A glutamate sits amid the mostly helical binding site, with a lysine and an arginine nearby and a patch of leucine and valine to one side. It belongs to the target, a Phage-Barnase-EndoU-ColicinE5/D-RelE like nuclease 4 domain-containing protein from Bacillota. Nothing was tested at the bench: all structures and effects on binding were computed.

Target sequence: MVEQSFKERVRLKLMNCAVLYYELLVQKDYLIFSREFKYQKYYIVSAFEDNFLHLTGVHTNLQAKNFFEKCYQKTLEDGDFEINDKSQKGSVRRKMSVLENAIQIFSSEAIVVEENFNKNRISCSFASSDKVCTIGFTKTKLAKPQTILKGYQLHDEVKVDLILSRNKGETDFQTVVYNTLDMTLEECMELIKTK

Starting nanobody (VHH): DVQLVESGGGLVQPGGSLRLSCAASGRNFSRRLMGWFRQAPGKAREFVVAIRFSVAMIDAVSLEGRFTISRDNAKNTVYLQINSLRPEDTAVYYCASGRPGGGGWADERELYDYWGQGTLVTVSS

Predicted starting complex, target first:
């Protein structure tokens, strides 16, 4: 049996996930709406290249954007990052096991949300989960991926009624990703505006 | 239930290429982890490459760049392109399928619930 070092397995996963992250999160914004939300009517997620590093748990001396670029271009080298101790190795192992799932969370039909999510000294505007992972988002107007956790970590979830997307740089959300409302897109947009 | 049927194996000369196919039945194909494993005579079954979602996952065997996985969701089929074949690539190649939307490390065989019967690739020197 051929064995790879754990660090080499992480290196390959980072590069593959960077491609997915670019396509699904960097190039698109998402609007998440639920009639059950208590703190905001909806949330908008707008991720950038430099938001990738913090999801991985690795240490690097590269700037976050440059780290992402090396992952995306498939030029990341063993010396570009470190996994410095046993505690970090465990955290990286857990995060890498669900990184693809976290990147695709808005495509999950099982998605639920907890507003005002707090875990491990990290405060998030909201967190989303399926049964596989939990991803928390920053408290900014355009929320960014902030942290991922293995497994279901929510305690006060609500269902998601609608997820829309737009290409980065566009103003209007015109692509339906997920919709459980018996409404047209135009009706959904009016509902979002009035509340 | 998922059923997996591999095809495309055969005898090739060193330096040649083969494309293996794995036709899958069942629901939620596009969300399933799909992988290729191989087993040479007298050896343990080893992980080759996998795809989770629409983006290929590269692993230890594919570090040489000779093995490429792809999927066609309209045909419920996953492919393994093997280039620059070497005698040590001689093995039975197995297609495997995991749960829709599941996480985990793709090289861990415990993630795969369904397995094909395999297709033999022989690389003669």
């Amino acid at each position: 049996m051929v064995e790879q070092s754990f660090k080499e397995r992480v290196r390959l996963k980072l590069m593959n996930c960077a491609v997915l992250y670019y396509e699904l999160l960097v190039q698109k914004d998402y609007l998440i709406f639920s009639r059950e939300f208590k703190y905001q009517k909806y949330y908008i997620v707008s991720a950038f290249e430099d938001n990738f590093l913090h999801l991985t748990g690795v240490h690097t001396n590269l700037q976050a954007k440059n780290f992402f670029e090396k992952c995306y271009q498939k030029t990341l080298e063993d010396g570009d990052f470190e996994i410095n101790d046993k505690s970090q190795k465990g955290s990286v192992r857990r995060k890498m096991s669900v990184l693809e799932n976290a990147i695709q969370i808005f495509s999950s039909e099982a998605i639920v949300v907890e507003e005002n999510f707090n875990k491990n000294r990290i405060s998030c505007s909201f967190a989303s989960s399926d049964k596989v992972c939990t991803i928390g988002f920053t408290k900014t107007k355009l929320a960014k991926p902030q942290t991922i956790l293995k497994g279901y970590q929510l305690h006060d979830e609500v269902k998601v009624d609608l997820i829309l997307s737009r290409n980065k740089g566009e103003t209007d959300f015109q692509t339906v990703v997920y919709n459980t409302l018996d409404m047209t897109l135009e009706e959904c947009m009016e509902l979002i505006k009035t509340k | 239930d998922v059923q997996l049927v591999e095809s495309g194996g055969g005898l090739v000369q060193p330096g040649g290429s083969l494309r293996l196919s794995c036709a899958a039945s069942g629901r939620n194909f596009s969300r399933r982890l799909m992988g290729w494993f191989r087993q040479a005579p007298g050896k343990a079954r080893e992980f080759v490459v996998a795809i989770r979602f629409s983006v290929a996952m590269i692993d230890a065997v594919s570090l040489e760049g000779r093995f490429t996985i792809s999927r066609d969701n309209a045909k419920n089929t996953v492919y393994l392109q093997i280039n620059s074949l070497r005698p040590e690539d001689t093995a039975v190649y197995y297609c495997a399928s995991g749960r829709p939307g599941g996480g985990g490390w793709a090289d861990e065989r415990e993630l795969y619930d369904y397995w094909g019967q395999g297709t033999l690739v022989t690389v003669s020197s």

Numbering runs sequentially along each chain, without an antibody scheme. In the starting nanobody, Arg52 of CDR2 formed a salt bridge with that glutamate, target Glu100. In CDR3, Trp105 lay against target Arg9 and Met96, and Asp107 paired with the same arginine. All changes below were made in the binder.

## Variant 1

R52N/I58V/A106S was predicted to boost binding greatly. Binder Arg52 had paired with target Glu100 but lay close to the like-charged Lys13. Neutral Asn52 hydrogen-bonded to target Glu100 and Gln104, plausibly relieving that repulsion. Binder Val58 gained a backbone hydrogen bond to target Asn16, while Ser106 made only slight contact. The pose shifted too, adding a salt bridge from binder Arg31 to target Glu109, so no single change could be credited. All three were carried forward.

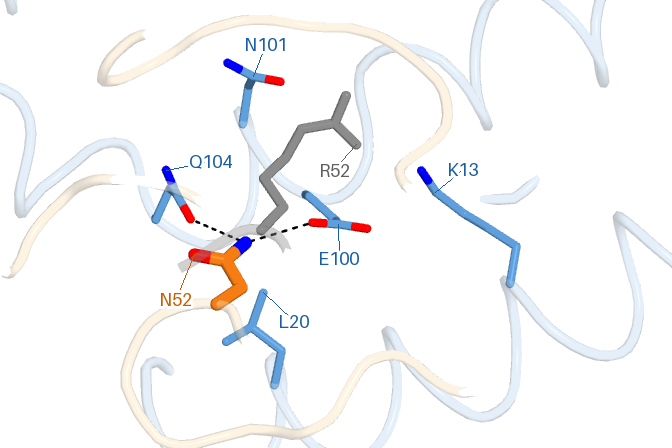
R52N near target Lys13, Glu100 and Gln104, with the old side chain gray, the new one orange and target residues blue. Throughout, dashed lines are the polar contacts of just the one model drawn; the text counts only contacts that most of the models share.

## Variant 2

V55G/G101D/G103Y ranked far lower than the best design so far. No reliable pose emerged. Binder Val55 had covered target Val19 and Leu20, which glycine could hardly do, and larger residues at 101 and 103 may have disturbed CDR3 beside target Asn101.

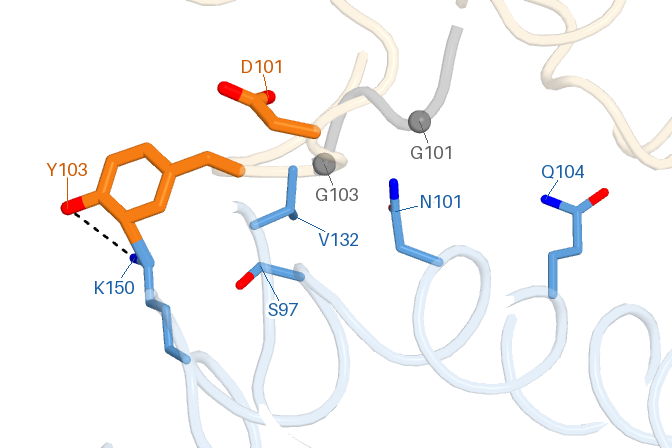
G103Y and G101D near target Ser97, Asn101 and Val132.

## Variant 3

R31Y/G104K heavily underperformed in silico, and its placement was uncertain. Tyrosine could not reproduce the salt bridge from CDR1 to target Glu109. Binder Gly104 had made backbone hydrogen bonds to target Lys13 and Ser97, a close approach that may leave no room for lysine.

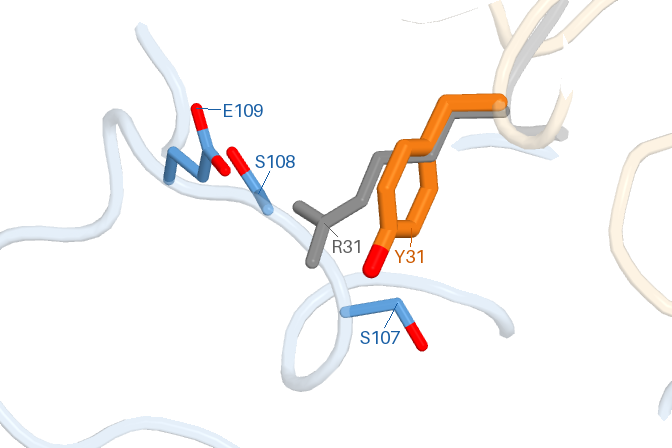
R31Y beside target Glu109, with the variant laid onto the earlier pose.

## Variant 4

S54E/M57Q was predicted to destabilize the complex severely. The binder found no dependable pose. Its Ser54 had grazed target Glu23, which could repel a glutamate, and its Met57 had rested on target Asn16 and Glu100, where polar glutamine may fit less well.

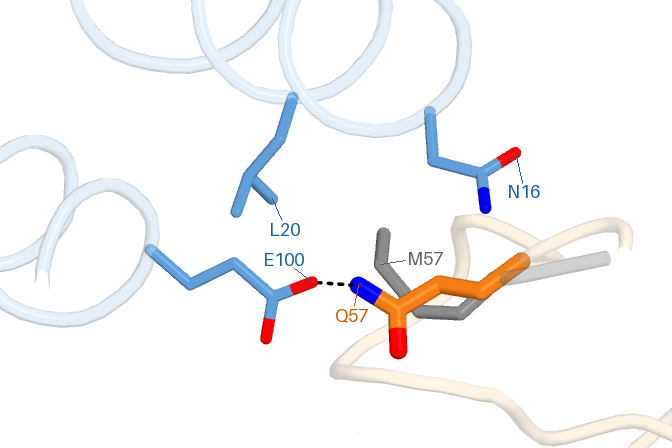
M57Q near target Asn16, Leu20 and Glu100.

## Variant 5

V58L/L111R ranked higher, and both changes were kept. Binder Leu58 retained the backbone hydrogen bond to target Asn16, and neither residue at CDR3 position 111 touched the target consistently. The contacts did not explain the gain.

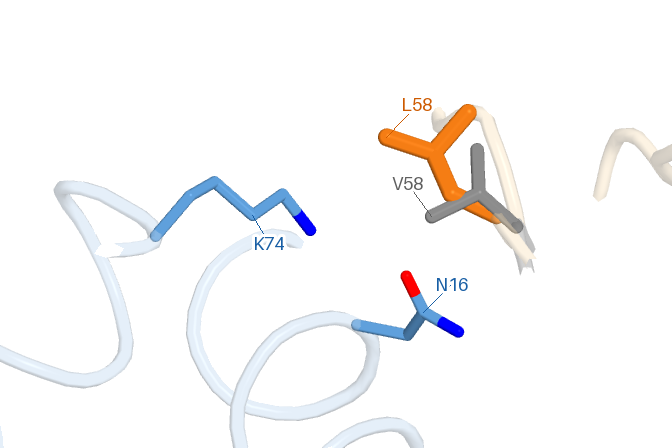
V58L near target Asn16 and Lys74.

## Variant 6

N52M/G101H outperformed the best design so far in silico and replaced it. Binder Met52 traded hydrogen bonds for packing against target Leu20 and Glu100, a role suited to its flexible, nonpolar chain. Binder His101 kept the backbone bond to target Asn101, while its ring reached target Gln104, Ser107 and Ser108 and hydrogen-bonded to Ser107. Binder Gly103 and Ser106 also gained hydrogen bonds, to target Asn101 and Glu100 respectively. Either change could have driven the improvement.

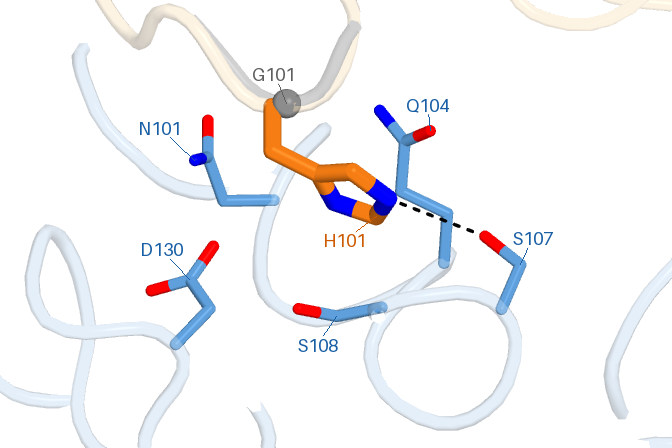
G101H near target Asn101, Gln104, Ser107 and Ser108.

## Variant 7

M57E/L58N was predicted to diminish binding sharply. Unlike methionine, binder Glu57 did not cover target Leu20, and it brought a negative charge close to target Glu100, a likely source of repulsion. Binder Asn58 lost the backbone bond to target Asn16.

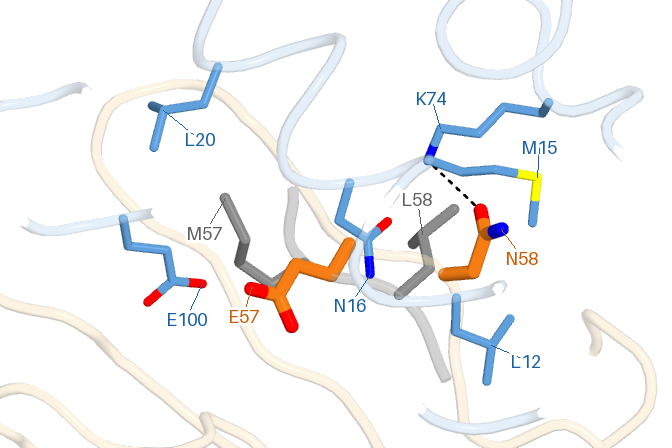
M57E and L58N near target Asn16, Leu20 and Glu100.

## Variant 8

G103S/S106I ranked lower. Binder Ser103 lost glycine's backbone bond to target Asn101, and Ile106 had no hydroxyl to offer target Glu100. The bond from binder Gly104 to target Lys13 also disappeared, suggesting that the loop had resettled less favorably.

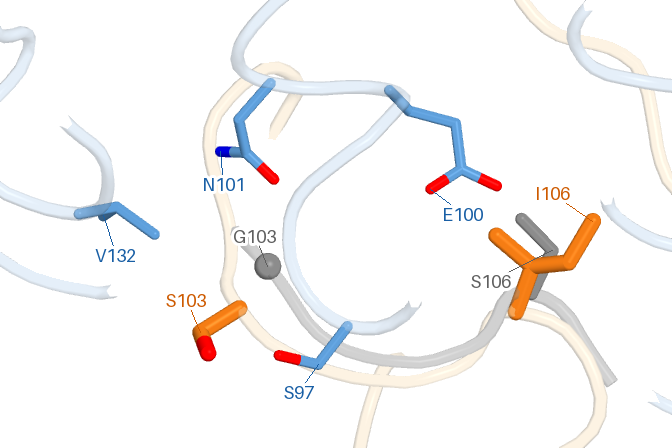
G103S and S106I near target Glu100, Asn101 and Val132.

## Variant 9

F53L/G102L underperformed in silico. Binder Leu53 still met target Leu24 but, unlike phenylalanine, missed Gln104, and binder Leu102 added only glancing contacts. Indirect losses may have mattered, as binder Met52 left target Leu20 and Ser106 lost its bond to target Glu100.

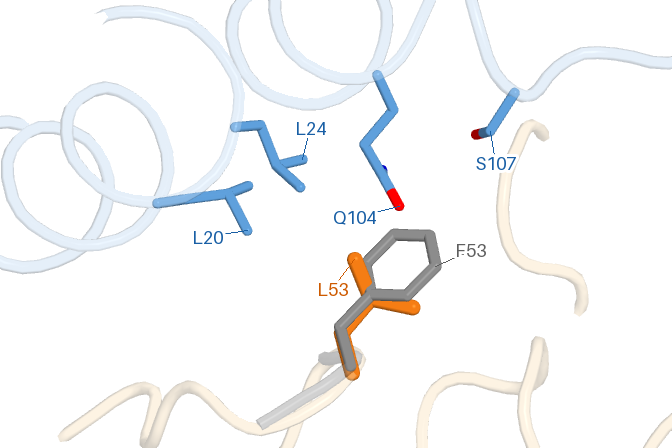
F53L near target Leu24 and Gln104.

## Variant 10

F53G/D107S left predicted binding about the same and was not adopted. The binder gave up Phe53's packing on target Leu24 and Gln104, as well as Asp107's salt bridge to target Arg9. New contacts may have compensated: binder Met52 reached target Gln104, and Ser54 hydrogen-bonded to target Glu23. Neither original side chain appeared indispensable.

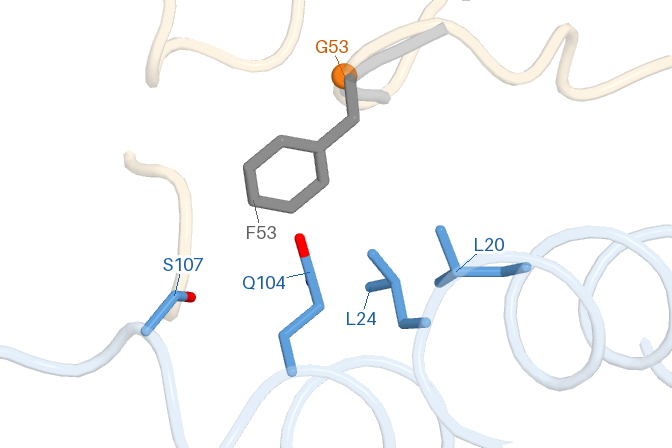
F53G near target Leu24 and Gln104.

## Variant 11

With G102P/S106D/D107E, the complex was predicted to be strongly destabilized. Binder Pro102 made a backbone bond to target Asn101, but Asp106 and Glu107 lost their predecessors' links to target Glu100 and Arg9. Because variant 10 had tolerated losing both links, the cause may instead have been a rigid proline or an acid introduced near Glu100.

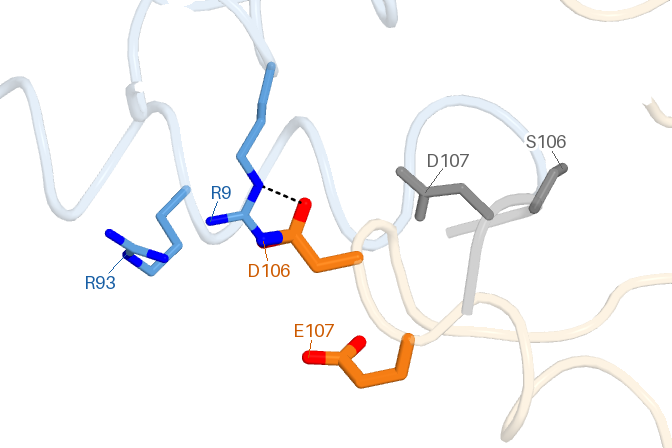
S106D and D107E with target Arg9 and Arg93, the old binder laid onto the new pose.

## Variant 12

H101T/G103Q ranked lower. Binder Thr101 held the backbone bond to target Asn101 but lost histidine's side-chain contacts. Binder Gln103 exchanged its own bond to Asn101 for packing on target Val132, and neighboring Gly104 lost both backbone bonds, which probably weakened the loop's hold.

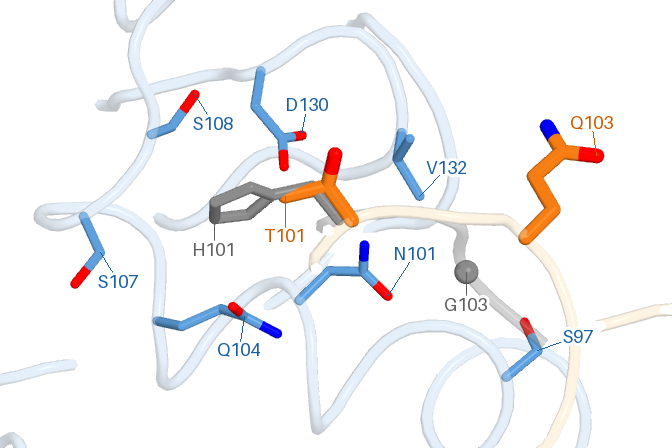
H101T and G103Q near target Asn101, Ser107 and Val132.

## Variant 13

A large drop in binding was predicted for L58V/H101V. Binder Val58 kept its bond to target Asn16, whereas Val101 lost all of histidine's contacts and lay against target Asp130, a poor partner for a nonpolar group. Position 101 seemed the likelier cause, although the return to Val58 may have contributed.

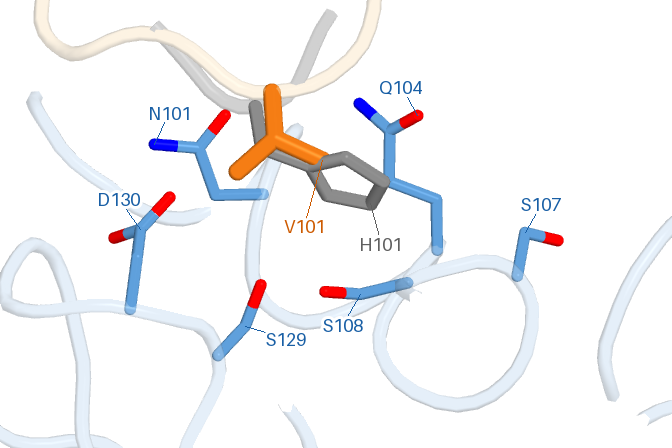
H101V near target Asn101, Ser107 and Asp130.

## Variant 14

V55I/S106G underperformed the best design so far in silico. Binder Ile55 covered the same target residues as valine (Val19, Leu20 and Glu23), while Gly106 lost serine's bond to target Glu100. Binder Phe53 and Arg31 also lost contacts, but variant 10 had tolerated similar losses, leaving the cause unclear.

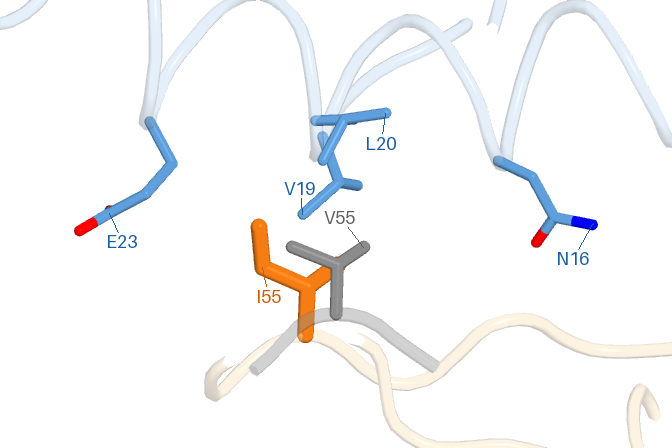
V55I near target Val19, Leu20 and Glu23.

## Variant 15

M52H/F53L/H101K ranked far lower. Binder Lys101 gained a salt bridge with target Asp130 but lost the hydrogen bonds to target Asn101 and Ser107. Binder His52 bonded to target Gln104 in place of methionine's packing on Leu20 and Glu100, and binder Leu53 met only target Leu24. The new polar contacts apparently did not repay these losses.

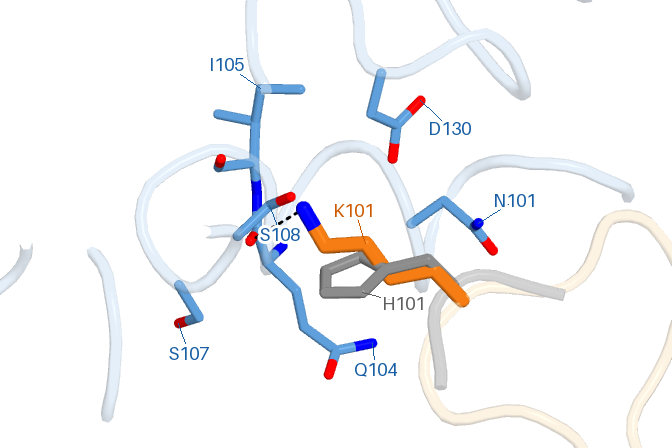
H101K near target Asn101, Ser107 and Asp130.

## Variant 16

G104A/D107Y was predicted to diminish binding markedly. Binder Tyr107 replaced the salt bridge to target Arg9 with packing and a hydrogen bond. Binder Ala104 lost both backbone bonds, to target Lys13 and Ser97, suggesting that even a methyl group disturbed this turn.

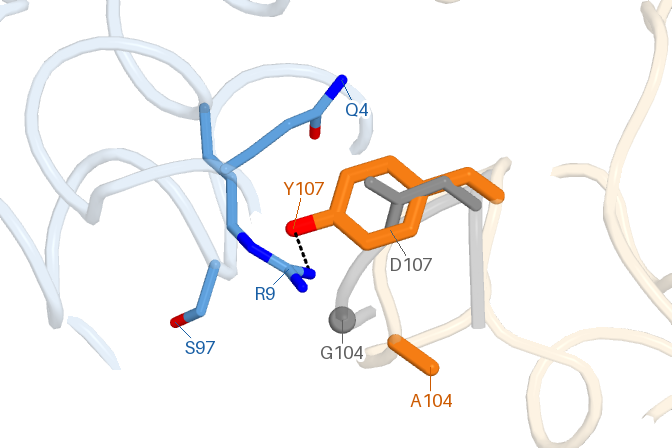
G104A and D107Y near target Arg9 and Ser97.

## Variant 17

L58R/G104Q/W105Y underperformed in silico by a wide margin. The binder adopted a different pose, in which Arg58 lost the bond to target Asn16 and Gln104 lost glycine's backbone bonds. Binder Trp105 had packed against target Arg9, Lys13 and Met96, whereas the smaller tyrosine only brushed Asn16.

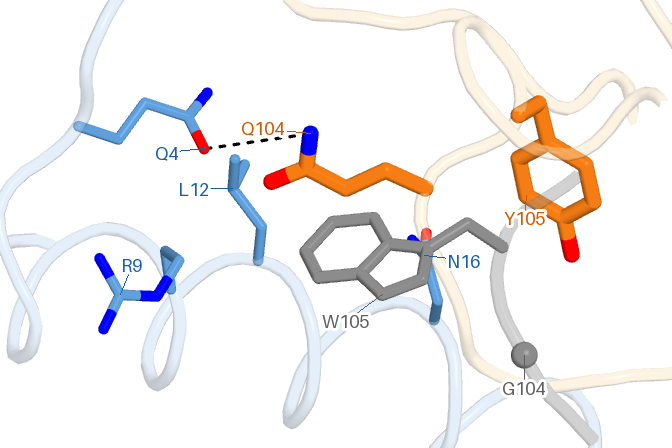
G104Q and W105Y near target Arg9, Leu12 and Asn16, with the old binder laid onto the new pose.

## Variant 18

M57Y/W105V was predicted to destabilize the complex greatly, and no trustworthy pose resulted. Binder Met57 had fitted against target Asn16 and Leu20, where a rigid ring might clash. Valine was probably too small to replace tryptophan across target Arg9, Lys13 and Met96.

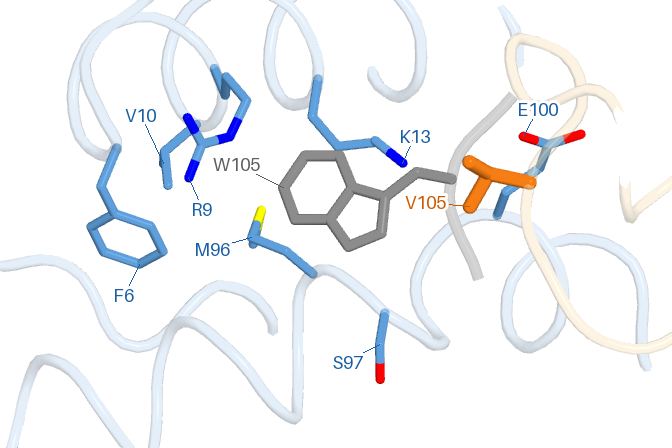
W105V near target Arg9, Lys13 and Met96.

## What the predictions favor

Variant 6 was the best design overall. It carried R52M/I58L/G101H/A106S/L111R relative to the start, ranked far higher than that design and had a confidently modelled interface.

Final sequence: DVQLVESGGGLVQPGGSLRLSCAASGRNFSRRLMGWFRQAPGKAREFVVAIMFSVAMLDAVSLEGRFTISRDNAKNTVYLQINSLRPEDTAVYYCASGRPHGGGWSDERERYDYWGQGTLVTVSS

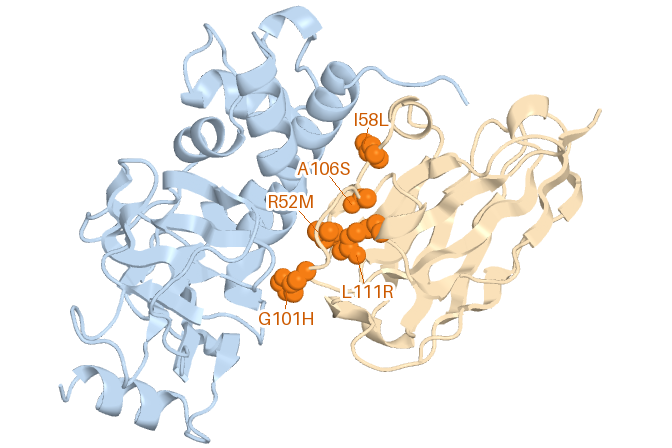
The final complex, with the target pale blue, the binder pale orange and side chains that differ from the start as orange spheres.

Because changes always came in groups, individual preferences remained inferences. In CDR2, the predictions favored nonpolar side chains: Met52, Val55 and Met57 around target Leu20, and Leu58 with its backbone bonded to target Asn16.

In CDR3, they favored histidine at 101, whose ring both packed and hydrogen-bonded at target Ser107. They also favored glycines at 103 and 104 for backbone bonds to target Asn101, Lys13 and Ser97, a large aromatic Trp105 against target Arg9, Lys13 and Met96, and a small hydroxyl at 106 for target Glu100. Binder Phe53 and the salt bridges from Arg31 and Asp107 appeared more dispensable.

The features to avoid, by these predictions, were acids near target Glu100 or Glu23, possibly a positive charge beside target Lys13, polar residues at binder position 57, any side chain on binder Gly103 or Gly104, and a smaller residue in place of Trp105.